# Edits to a nanobody against a putative Se/S carrier protein-like domain from Clostridiaceae

The target was a putative Se/S carrier protein-like domain-containing protein from Clostridiaceae, and the binder was a nanobody of 124 residues. Every structure and every binding effect described here came out of a computation; none was measured at the bench. Residues are numbered sequentially along each chain.

Target sequence: MDNYFIIVFNNTHNAIEGEKTLKKENIAVTIMPTPSQITQSCGISIKFEEKDLNIIENMVQEEKLHIKNIYNKKEGQFIKII

Starting nanobody sequence: DVQLVESGGGLVQPGGSLRLSCAYSGSTDGIRELDWYRQAPGKERELVAGIPSEKYSYADSTNYADSVKGRFTISRDSAKNTVYLQMNSLKPEDTAVYYCNAVSIRGGKLYQYWGQGTQVTVSS

Co-folded model of the target and the binder:
Amino acid sequence: MDNYFIIVFNNTHNAIEGEKTLKKENIAVTIMPTPSQITQSCGISIKFEEKDLNIIENMVQEEKLHIKNIYNKKEGQFIKII
Amino acid sequence: DVQLVESGGGLVQPGGSLRLSCAYSGSTDGIRELDWYRQAPGKERELVAGIPSEKYSYADSTNYADSVKGRFTISRDSAKNTVYLQMNSLKPEDTAVYYCNAVSIRGGKLYQYWGQGTQVTVSS
Repeated sequence: MDNYFIIVFNNTHNAIEGEKTLKKENIAVTIMPTPSQITQSCGISIKFEEKDLNIIENMVQEEKLHIKNIYNKKEGQFIKII
Repeated sequence: DVQLVESGGGLVQPGGSLRLSCAYSGSTDGIRELDWYRQAPGKERELVAGIPSEKYSYADSTNYADSVKGRFTISRDSAKNTVYLQMNSLKPEDTAVYYCNAVSIRGGKLYQYWGQGTQVTVSS
């Protein structure tokens, strides 16, 4: 099933720091290449599952993560949610 | 393993230009991003510019630190496995060791590879 979420970043530094922060909070993430449909982002993205969406959104709001956007991959399409 | 070798550093007067090169080799298939960092004496290493790998050639996703926008240009020649940093309008504040960095993804994990660095000195 391909319903998942992806964090995209403005640069590599933010992506690397994002991975470290999420792992410190014991959130299961997978590093993946940024999909070709998403432009003006660095080539490194982080995939996560719906169960972690609320905590990750709170971390973004609290500026614990510095991201460009979050997308939901659903039915072959990337839908921006932040 | 990815090997990176920087070249092109040197001494230049303020307002001058330099072009840095980074030749990369080895297991390059997994590279997703190529970046330039720099480190000035007594300062932390900072990201200067980044460019996605050729596999994402339709993504207009070069990125720059605010301090170098409009003066520096990152580019790539994939036939030569080389990344360039064109540095124009150089300032004394640009004095640093410049490092090439490759970011690779394998098995859902992130790997970084670093060159040895090349010195850029901007001084009268």

## The site

In the starting model, the nanobody covered a mixed surface on the target. A helix contributed Thr12 and Ile16, neighbouring strands contributed Ile31, Met32, Pro33 and Ile44, and loops contributed Asn11, Gln40, Cys42 and Gly43. The greasy part of this surface faced CDR3 of the nanobody, where Ile105 lay against all four strand residues, Val103 touched Ile44, Leu110 reached Ile16 and Ile31, and Gln112 also met Ile16. The backbone of Gly108 hydrogen-bonded to the backbone of Ile31.

CDR1 of the nanobody handled the more polar edge. Its Glu33 touched Cys42 and hydrogen-bonded to the backbone of Gly43, Asp35 hydrogen-bonded to Thr12, and Arg32 lay along Pro33 and Ile44. Tyr56 in CDR2 also touched Pro33. From the framework, Leu47 and Asn63 met Asn11, and Ser61 hydrogen-bonded to the backbone of Gln40.

## Leu110 to Ile

Replacing Leu110, in CDR3 of the nanobody, with Ile was predicted to be strongly harmful, and the starting design remained the parent sequence. Leu110 had packed against the target's Ile16 and Ile31. With Ile the model did not settle on a trustworthy placement, so the new contacts could not be read. The two side chains are equally greasy and equal in size, differing only in where they branch; shape may therefore have mattered, but the contacts could not confirm it.

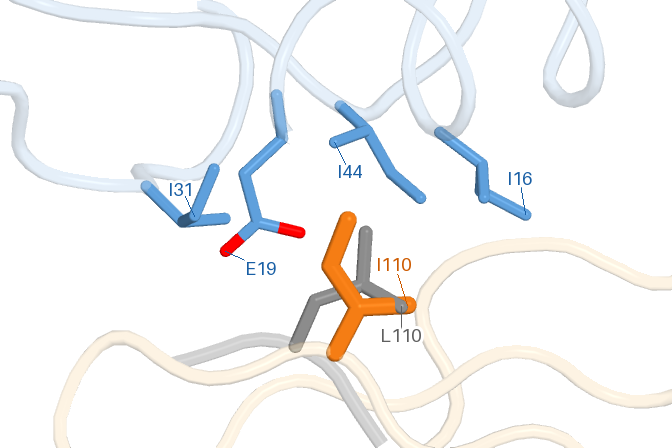
Close-up of the Leu110 to Ile edit, with the old side chain in gray, the new one in orange, and target residues Ile16, Glu19, Ile31 and Ile44 in blue. Throughout, dashed lines are the polar contacts of just the one model drawn; the text goes by what most predictions agree on, which may be fewer bonds.

## Arg32 to Gln

Predicted binding was essentially unchanged when Arg32 in CDR1 became Gln, and the edit was not carried forward. Arg32 had rested on the target's Pro33 and Ile44, and Gln32 rested on the same two residues. Elsewhere, the nanobody's Val103 picked up a contact with Thr12. Arg32 had made no charged contact here, which probably explains why a neutral side chain could stand in for it.

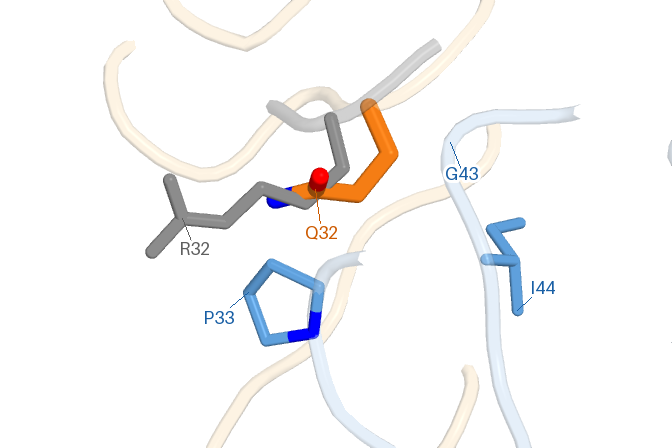
Close-up of the Arg32 to Gln edit beside target residues Pro33, Gly43 and Ile44.

## Ile105 to Leu

The mutant with Leu in place of Ile105 scored below the parent sequence in predicted binding, so Ile105 was retained. This CDR3 residue sat at the centre of the greasy patch, touching the target's Ile31, Met32, Pro33 and Ile44. The model gave no reliable position for Leu105, leaving its contacts unknown. As at position 110, the edit changed branching but not size, so a poorer fit is a possible cause and no more than that.

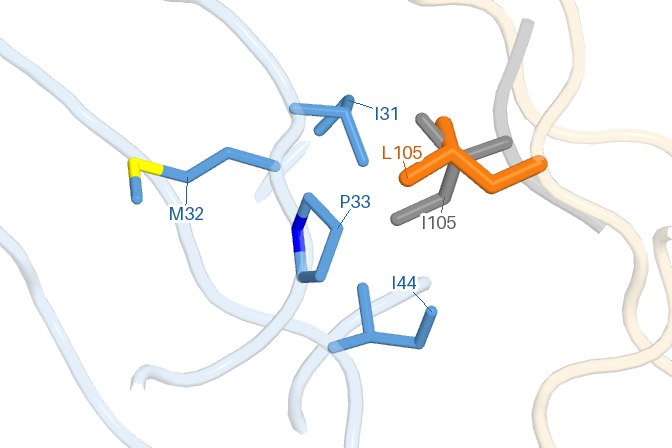
Close-up of the Ile105 to Leu edit, with target residues Ile31, Met32, Pro33 and Ile44.

## Arg106 to Val

Exchanging Arg106 for Val was predicted to be harmful, and the parent sequence did not change. Arg106, also in CDR3, had no steady contact with the target to begin with, and the placement of Val106 was too uncertain to interpret. The contacts therefore do not explain the loss. The edit removed a positive charge and left a greasy side chain in its place, but whether either change was responsible remains open.

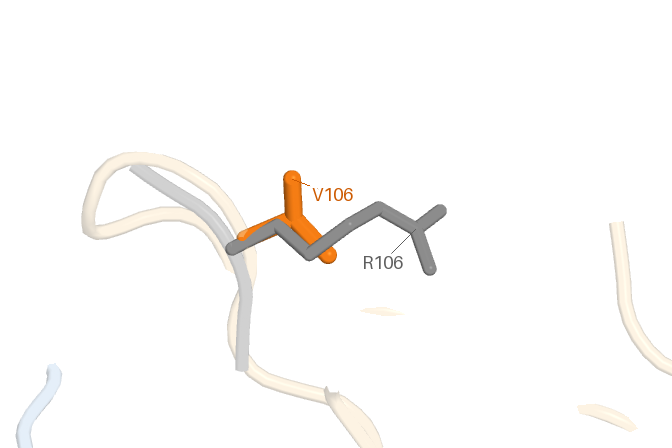
Close-up of the Arg106 to Val edit, where no target residue lies close enough to be drawn.

## Pro52 to Asn with Leu110 to Ile

This double mutant joined Pro52 to Asn, in CDR2, with Leu110 to Ile, in CDR3. Its predicted binding was far stronger than that of the parent sequence, and both edits were carried forward. Pro52 had hardly met the target's Ser41, whereas the side chain of Asn52 hydrogen-bonded to the Ser41 backbone and touched Gly43. Ile110 kept the contacts with Ile16 and Ile31 and added Ile44, while Arg32 lost its contact with Ile44.

Asn has a polar amide that Pro lacks, which may have helped on this loop. Still, Pro52 to Asn was not modelled alone, and Leu110 to Ile had been harmful by itself in the starting design, so the gain belongs to the pair.

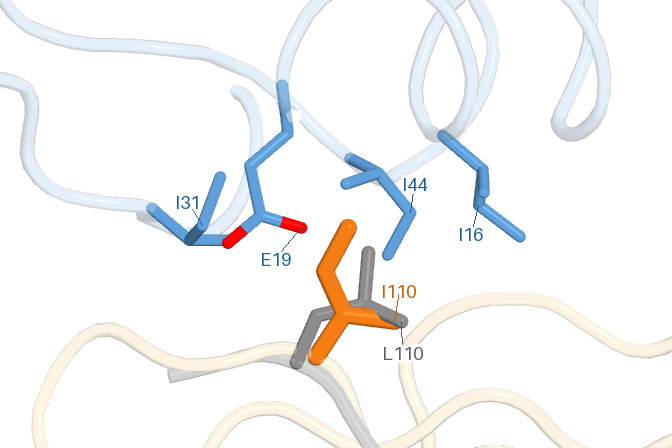
Close-up of the Leu110 to Ile edit from the double mutant, with target residues Ile16, Glu19, Ile31 and Ile44.

## Ile105 to Leu, in the new parent sequence

Tried again beside Asn52 and Ile110, Leu105 scored far below the parent sequence in predicted binding, and Ile105 stayed. This time the placement was clear. Leu105 still touched the target's Ile31, Met32, Pro33 and Ile44, and Arg32 regained Ile44, but the backbone hydrogen bond between the nanobody's Gly108 and Ile31 disappeared. The different branching of Leu may have disturbed the neighbouring loop, though a list of contacts this similar does not account for so large a drop.

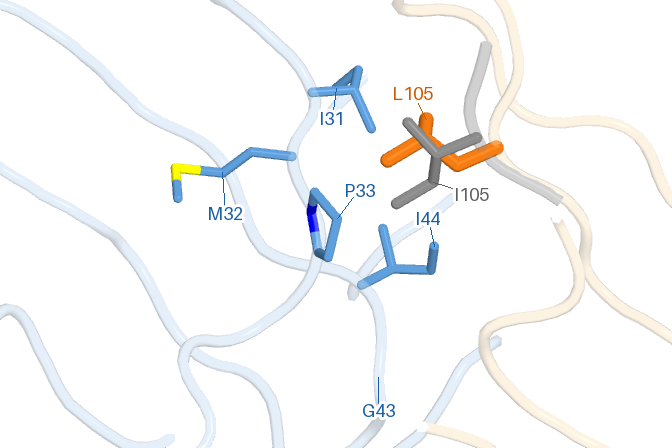
Close-up of the second Ile105 to Leu edit, with target residues Ile31, Met32, Pro33, Gly43 and Ile44.

## Ile105 to Phe with Ile110 to Trp

Here two CDR3 residues became aromatic together, Ile105 to Phe and Ile110 to Trp. Predicted binding was greatly reduced, and neither edit was kept. In the parent sequence, Ile105 covered the target's Ile31, Met32, Pro33 and Ile44, while Ile110 covered Ile16, Ile31 and Ile44. Neither aromatic side chain was placed with confidence. Both are larger than Ile, so crowding is a reasonable suspicion, but this mutant cannot show which edit did the damage.

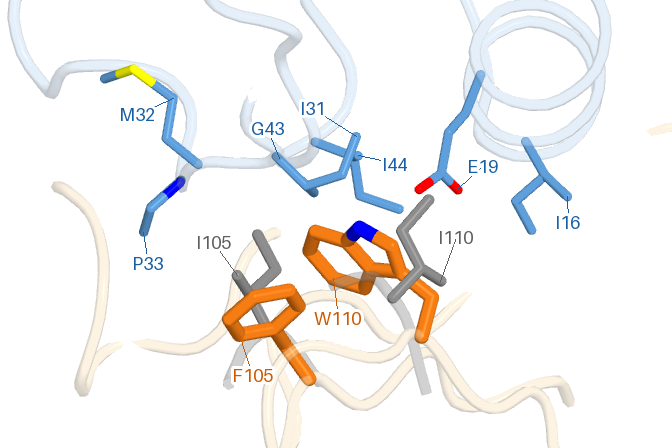
Close-up of the Ile105 to Phe and Ile110 to Trp edits, with target residues Ile16, Glu19, Ile31, Met32, Pro33, Gly43 and Ile44.

## Glu54 to Tyr

Turning Glu54 into Tyr was predicted to be harmless, with no real difference from the parent sequence, which was left as it was. Glu54, in CDR2, had come only marginally close to the target's Thr34. Tyr54 instead rested on Ser36. Since the original side chain contributed so little, there was probably little to lose, and the single new contact brought no visible benefit.

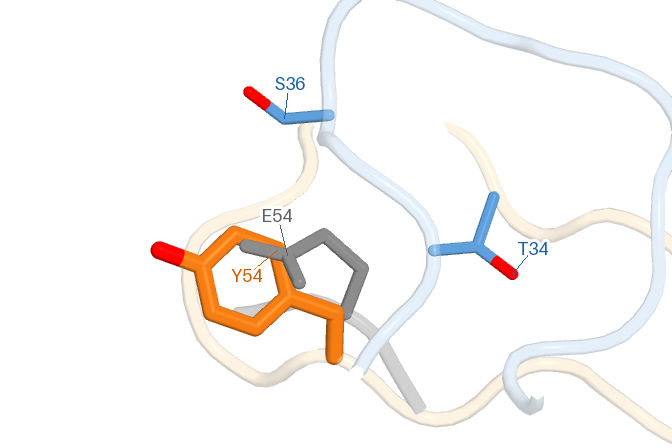
Close-up of the Glu54 to Tyr edit beside target residues Thr34 and Ser36.

## Gly108 to Asn

Predicted binding was improved when Gly108 in CDR3 became Asn, and the edit joined the parent sequence. Gly108 had offered only its backbone, bonded to the backbone of the target's Ile31. Asn108 used its side chain to hydrogen-bond to the backbones of Val29 and Ile31, and its own backbone hydrogen-bonded to Lys23. Nearby, Arg32 touched Ile44, Val103 touched Thr12, and Ile110 touched Ala15. The likely reason is that Asn brought a polar side chain to a strand with backbone groups free to bond, where Gly had none to give.

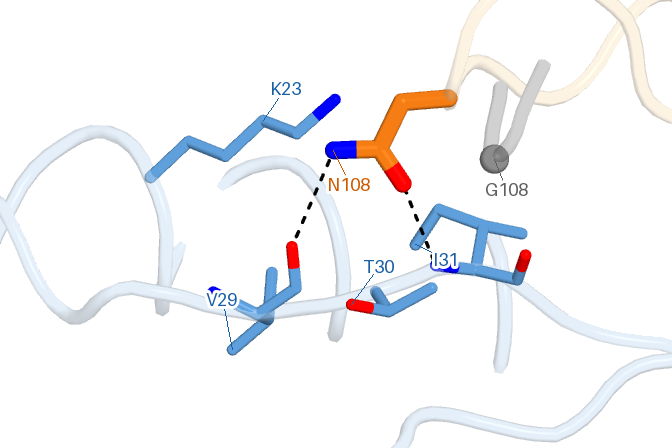
Close-up of the Gly108 to Asn edit, with target residues Lys23, Val29, Thr30 and Ile31.

## Ile105 to Tyr

The Tyr105 mutant fell far below the parent sequence in predicted binding, and Ile105 was again retained. Ile105 was still lying against the target's Ile31, Met32, Pro33 and Ile44, and the model found no dependable position for Tyr in its place. Tyr is bulkier and carries a polar hydroxyl, either of which could sit badly in a greasy patch, though the uncertain placement leaves this unproven.

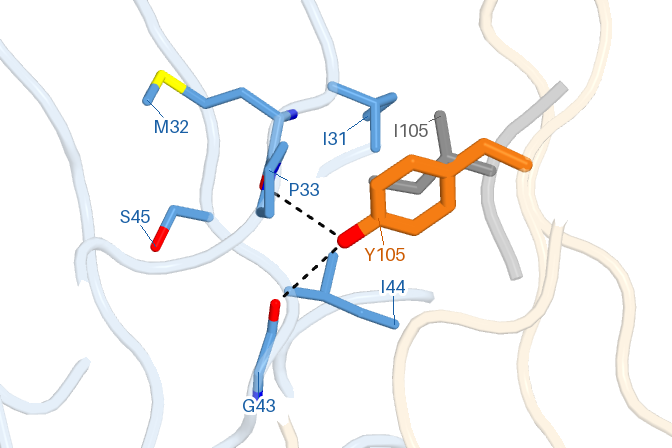
Close-up of the Ile105 to Tyr edit, with target residues Ile31, Met32, Pro33, Gly43, Ile44 and Ser45.

## Asn52 to Gln

Lengthening Asn52 to Gln was predicted to be harmful, so Asn52 stayed. On paper the new side chain did more: Gln52 hydrogen-bonded to the backbones of the target's Ser41 and Cys42 and touched Cys42 and Gly43, where Asn52 had bonded to Ser41 and touched Gly43. The one recorded loss was the contact between Ile110 and Ala15. The contacts at position 52 thus do not explain the result; the longer, more flexible side chain may have been costlier to hold in place.

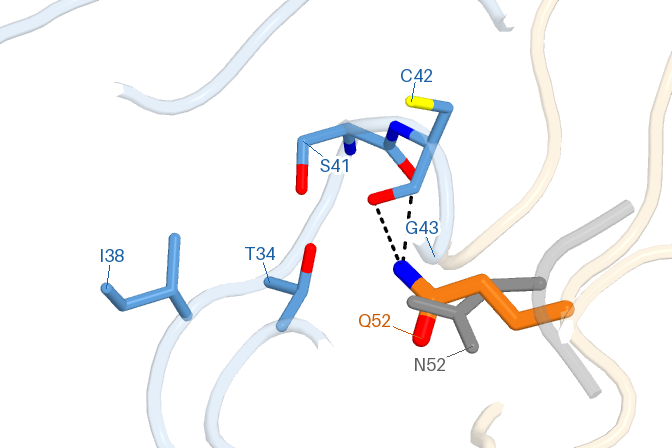
Close-up of the Asn52 to Gln edit, with target residues Thr34, Ile38, Ser41, Cys42 and Gly43.

## Val103 to Arg

With Arg in place of Val103, predicted binding was much weaker, and the edit was dropped. Val103, in CDR3, had touched the target's Thr12 and Ile44. Arg103 touched both and Ile16 as well, yet other contacts gave way: Arg32 left Ile44, Asn52 lost its hydrogen bond to the Ser41 backbone, and Ile110 left Ala15. A long, charged side chain probably suited this small, largely greasy spot poorly and upset its surroundings.

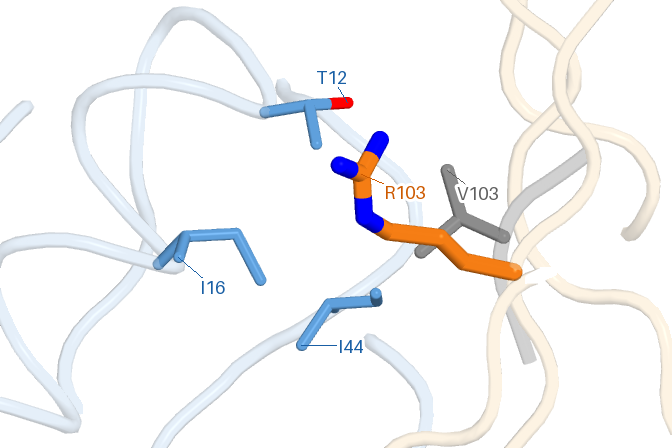
Close-up of the Val103 to Arg edit, with target residues Thr12, Ile16 and Ile44.

## Glu33 to Leu

Changing Glu33 to Leu was predicted to be severely harmful, and Glu33 remained. In CDR1, Glu33 had touched the target's Cys42 and hydrogen-bonded to the backbone of Gly43. Leu33 touched Ile44 instead, and the whole nanobody shifted on the target. Asp35 lost its bond to Thr12, Leu47 its contact with Asn11, and Asn52 its bond to the Ser41 backbone. A greasy side chain cannot replace the hydrogen bond of an acid, which is a plausible root of the change.

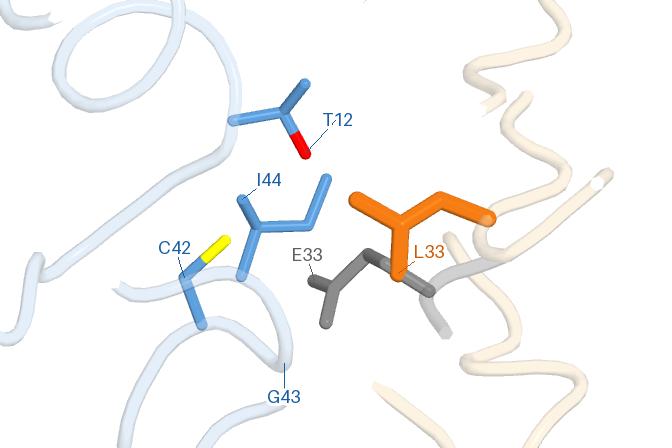
Close-up of the Glu33 to Leu edit, with target residues Thr12, Cys42, Gly43 and Ile44.

## Asn108 to Trp

The Trp108 mutant scored far below the parent sequence in predicted binding, and Asn108 was kept. All the hydrogen bonds of Asn108, to Lys23 and to the backbones of Val29 and Ile31, were gone. Trp108 only grazed the target's Thr30 and Ile31, and Ile110 lost its contacts with Ala15 and Glu19. A large aromatic side chain in place of a small amide probably gave up the polar bonds without gaining useful packing.

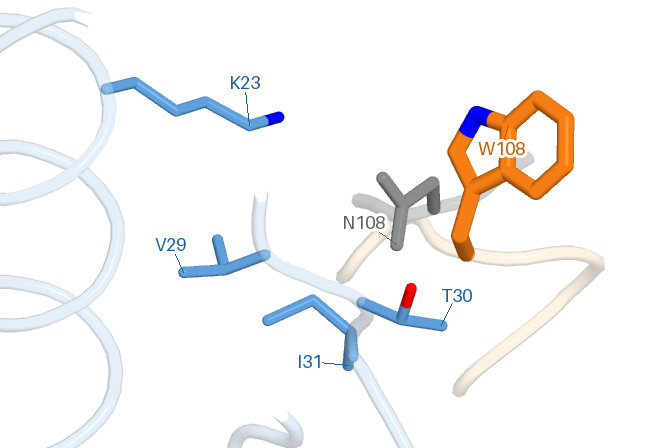
Close-up of the Asn108 to Trp edit, with target residues Lys23, Val29, Thr30 and Ile31.

## Asn52 to Asp

Asp at position 52 was predicted to reduce binding, and Asn52 held its place. Asp52 still touched the target's Gly43 but no longer hydrogen-bonded to the Ser41 backbone, and Ser61 lost its bond to the Gln40 backbone. Some contacts appeared in exchange: Lys55 met Ser36, and Asp60 met Thr39 and bonded backbone to backbone with Gln40. Asp is close to Asn in size but negatively charged, so the loss probably reflects the missing neutral amide.

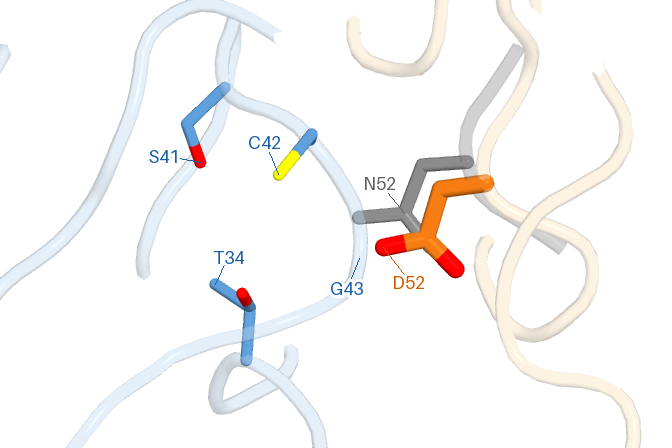
Close-up of the Asn52 to Asp edit, with target residues Thr34, Ser41, Cys42 and Gly43.

## Glu33 to Lys with Asn52 to Ile

This mutant combined Glu33 to Lys in CDR1 with Asn52 to Ile in CDR2. Predicted binding dropped sharply, and both edits were discarded. Lys33 kept the contact with the target's Cys42 but not the hydrogen bond to the Gly43 backbone; Ile52 kept Gly43 but not the bond to the Ser41 backbone. Asp35, Leu47 and Ser61 also lost their contacts with Thr12, Asn11 and Gln40. One edit reversed a charge and the other removed a polar group, and their shares of the harm cannot be separated.

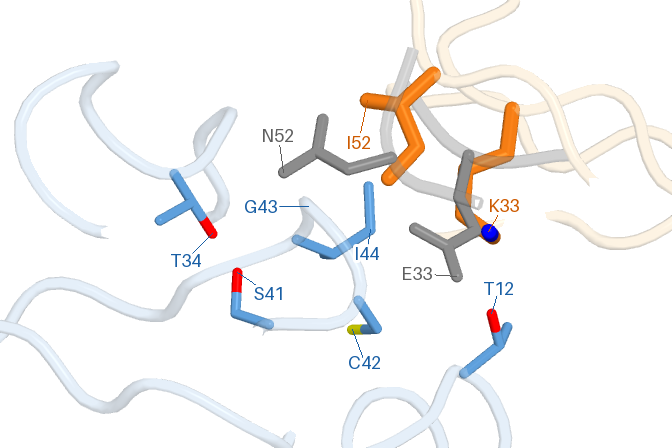
Close-up of the Glu33 to Lys and Asn52 to Ile edits, with target residues Thr12, Thr34, Ser41, Cys42, Gly43 and Ile44.

## Ile105 to Phe

On its own, Ile105 to Phe was predicted to be harmful, and the parent sequence kept Ile105. Phe105 was placed clearly and touched the same four target residues, Ile31, Met32, Pro33 and Ile44. Around it, Asn63 gained a hydrogen bond to the Asn10 backbone and Asn108 a contact with Thr30, but Arg32 left Ile44, Asn52 left Gly43, and Ser61 lost its bond to the Gln40 backbone. The larger ring may have pushed the neighbouring loops out of their better positions.

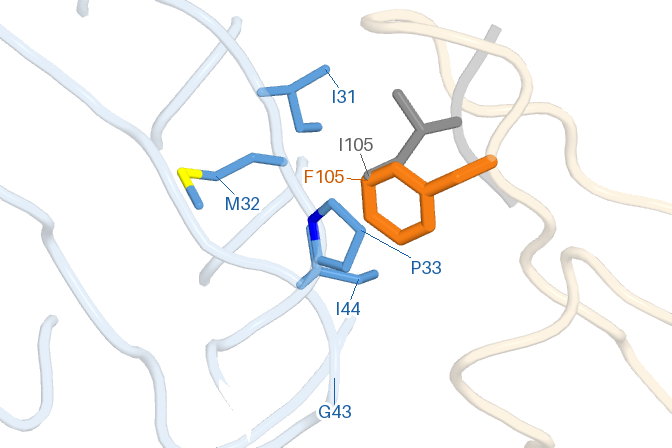
Close-up of the Ile105 to Phe edit, with target residues Ile31, Met32, Pro33, Gly43 and Ile44.

## Glu33 to Asp

Shortening Glu33 to Asp was predicted to be helpful, and Asp33 entered the parent sequence. Asp33 preserved the contact with the target's Cys42 and the hydrogen bond to the Gly43 backbone, and it also touched Thr12. Arg32 gained Gly43 and Asp35 packed against Thr12, while Asn52 lost its contact with Gly43 and Ser61 its bond to the Gln40 backbone. The edit retained the negative charge on a shorter side chain, which perhaps allowed a closer fit beside Thr12.

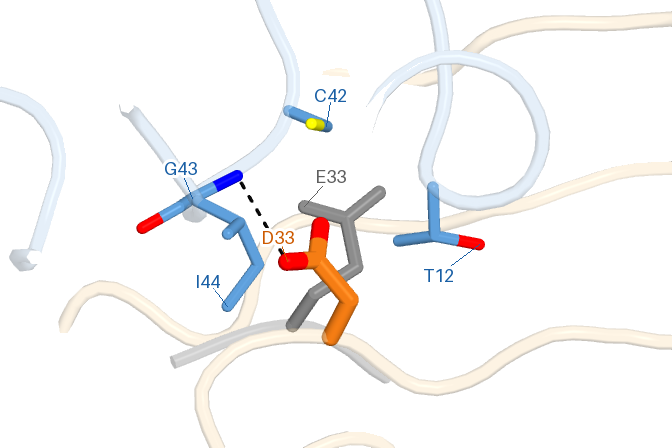
Close-up of the Glu33 to Asp edit, with target residues Thr12, Cys42, Gly43 and Ile44.

## Asp35 to Gly with Val103 to Ala

The last mutant trimmed two side chains, Asp35 to Gly in CDR1 and Val103 to Ala in CDR3. It scored below the parent sequence in predicted binding, and neither edit was kept. Asp35 had bonded to and packed against the target's Thr12; Gly35 had no steady contact. Val103 had packed on Thr12 and Ile44, which Ala103 only skimmed. Asp33 also lost Thr12. Smaller side chains probably left this corner underfilled, but the pair does not show which edit mattered more.

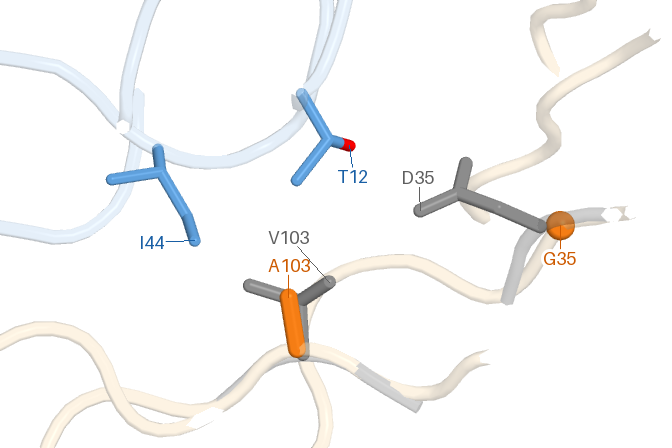
Close-up of the Asp35 to Gly and Val103 to Ala edits, with target residues Thr12 and Ile44.

## The final design

The best design overall was the parent sequence that entered the last comparison. It carried Glu33 to Asp, Pro52 to Asn, Gly108 to Asn and Leu110 to Ile, and its predicted binding was far stronger than that of the starting nanobody.

Final nanobody sequence: DVQLVESGGGLVQPGGSLRLSCAYSGSTDGIRDLDWYRQAPGKERELVAGINSEKYSYADSTNYADSVKGRFTISRDSAKNTVYLQMNSLKPEDTAVYYCNAVSIRGNKIYQYWGQGTQVTVSS

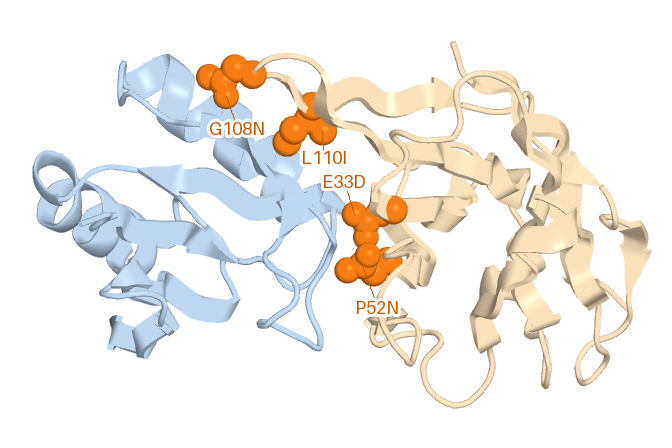
The whole final complex, with the target in pale blue, the nanobody in pale orange, and the side chains that differ from the start shown as orange spheres.

## What this target wants from a binder

The predictions favor a greasy centre of closely fitted side chains. Position 105 was the most consistent case: it faced Ile31, Met32, Pro33 and Ile44, and Leu, Phe and Tyr were all predicted to be worse than Ile, even where the same contacts survived. At position 110, Ile was favored alongside Asn52, reaching Ala15, Ile16, Glu19, Ile31 and Ile44 in the final model, though the same edit alone had harmed the starting design. Val suited position 103, between Thr12 and Ile44. Arg there was strongly disfavored, and Ala was seen only in a harmful pair.

Around that centre, the predictions favor short polar side chains that bond to the target's exposed backbone. Asn108 served Val29 and Ile31, and both Gly and Trp ranked below it. Asn52 served Ser41, where Gln and Asp were each worse; its advantage over Pro was seen only together with Ile110. Position 33 called for an acid beside Gly43, with Asp ahead of Glu and Leu far behind. Asp35 appeared useful against Thr12, but was tested only in a pair.

Positions 32 and 54 tolerated the one change tried at each, so they look like places of freedom. Leu47, Asn63 and Gln112 touched the target but were never varied, so their importance is unknown. What the predictions advise against is bulk or rebranching at position 105, charge at position 103, and the loss of polar groups at positions 33 and 108.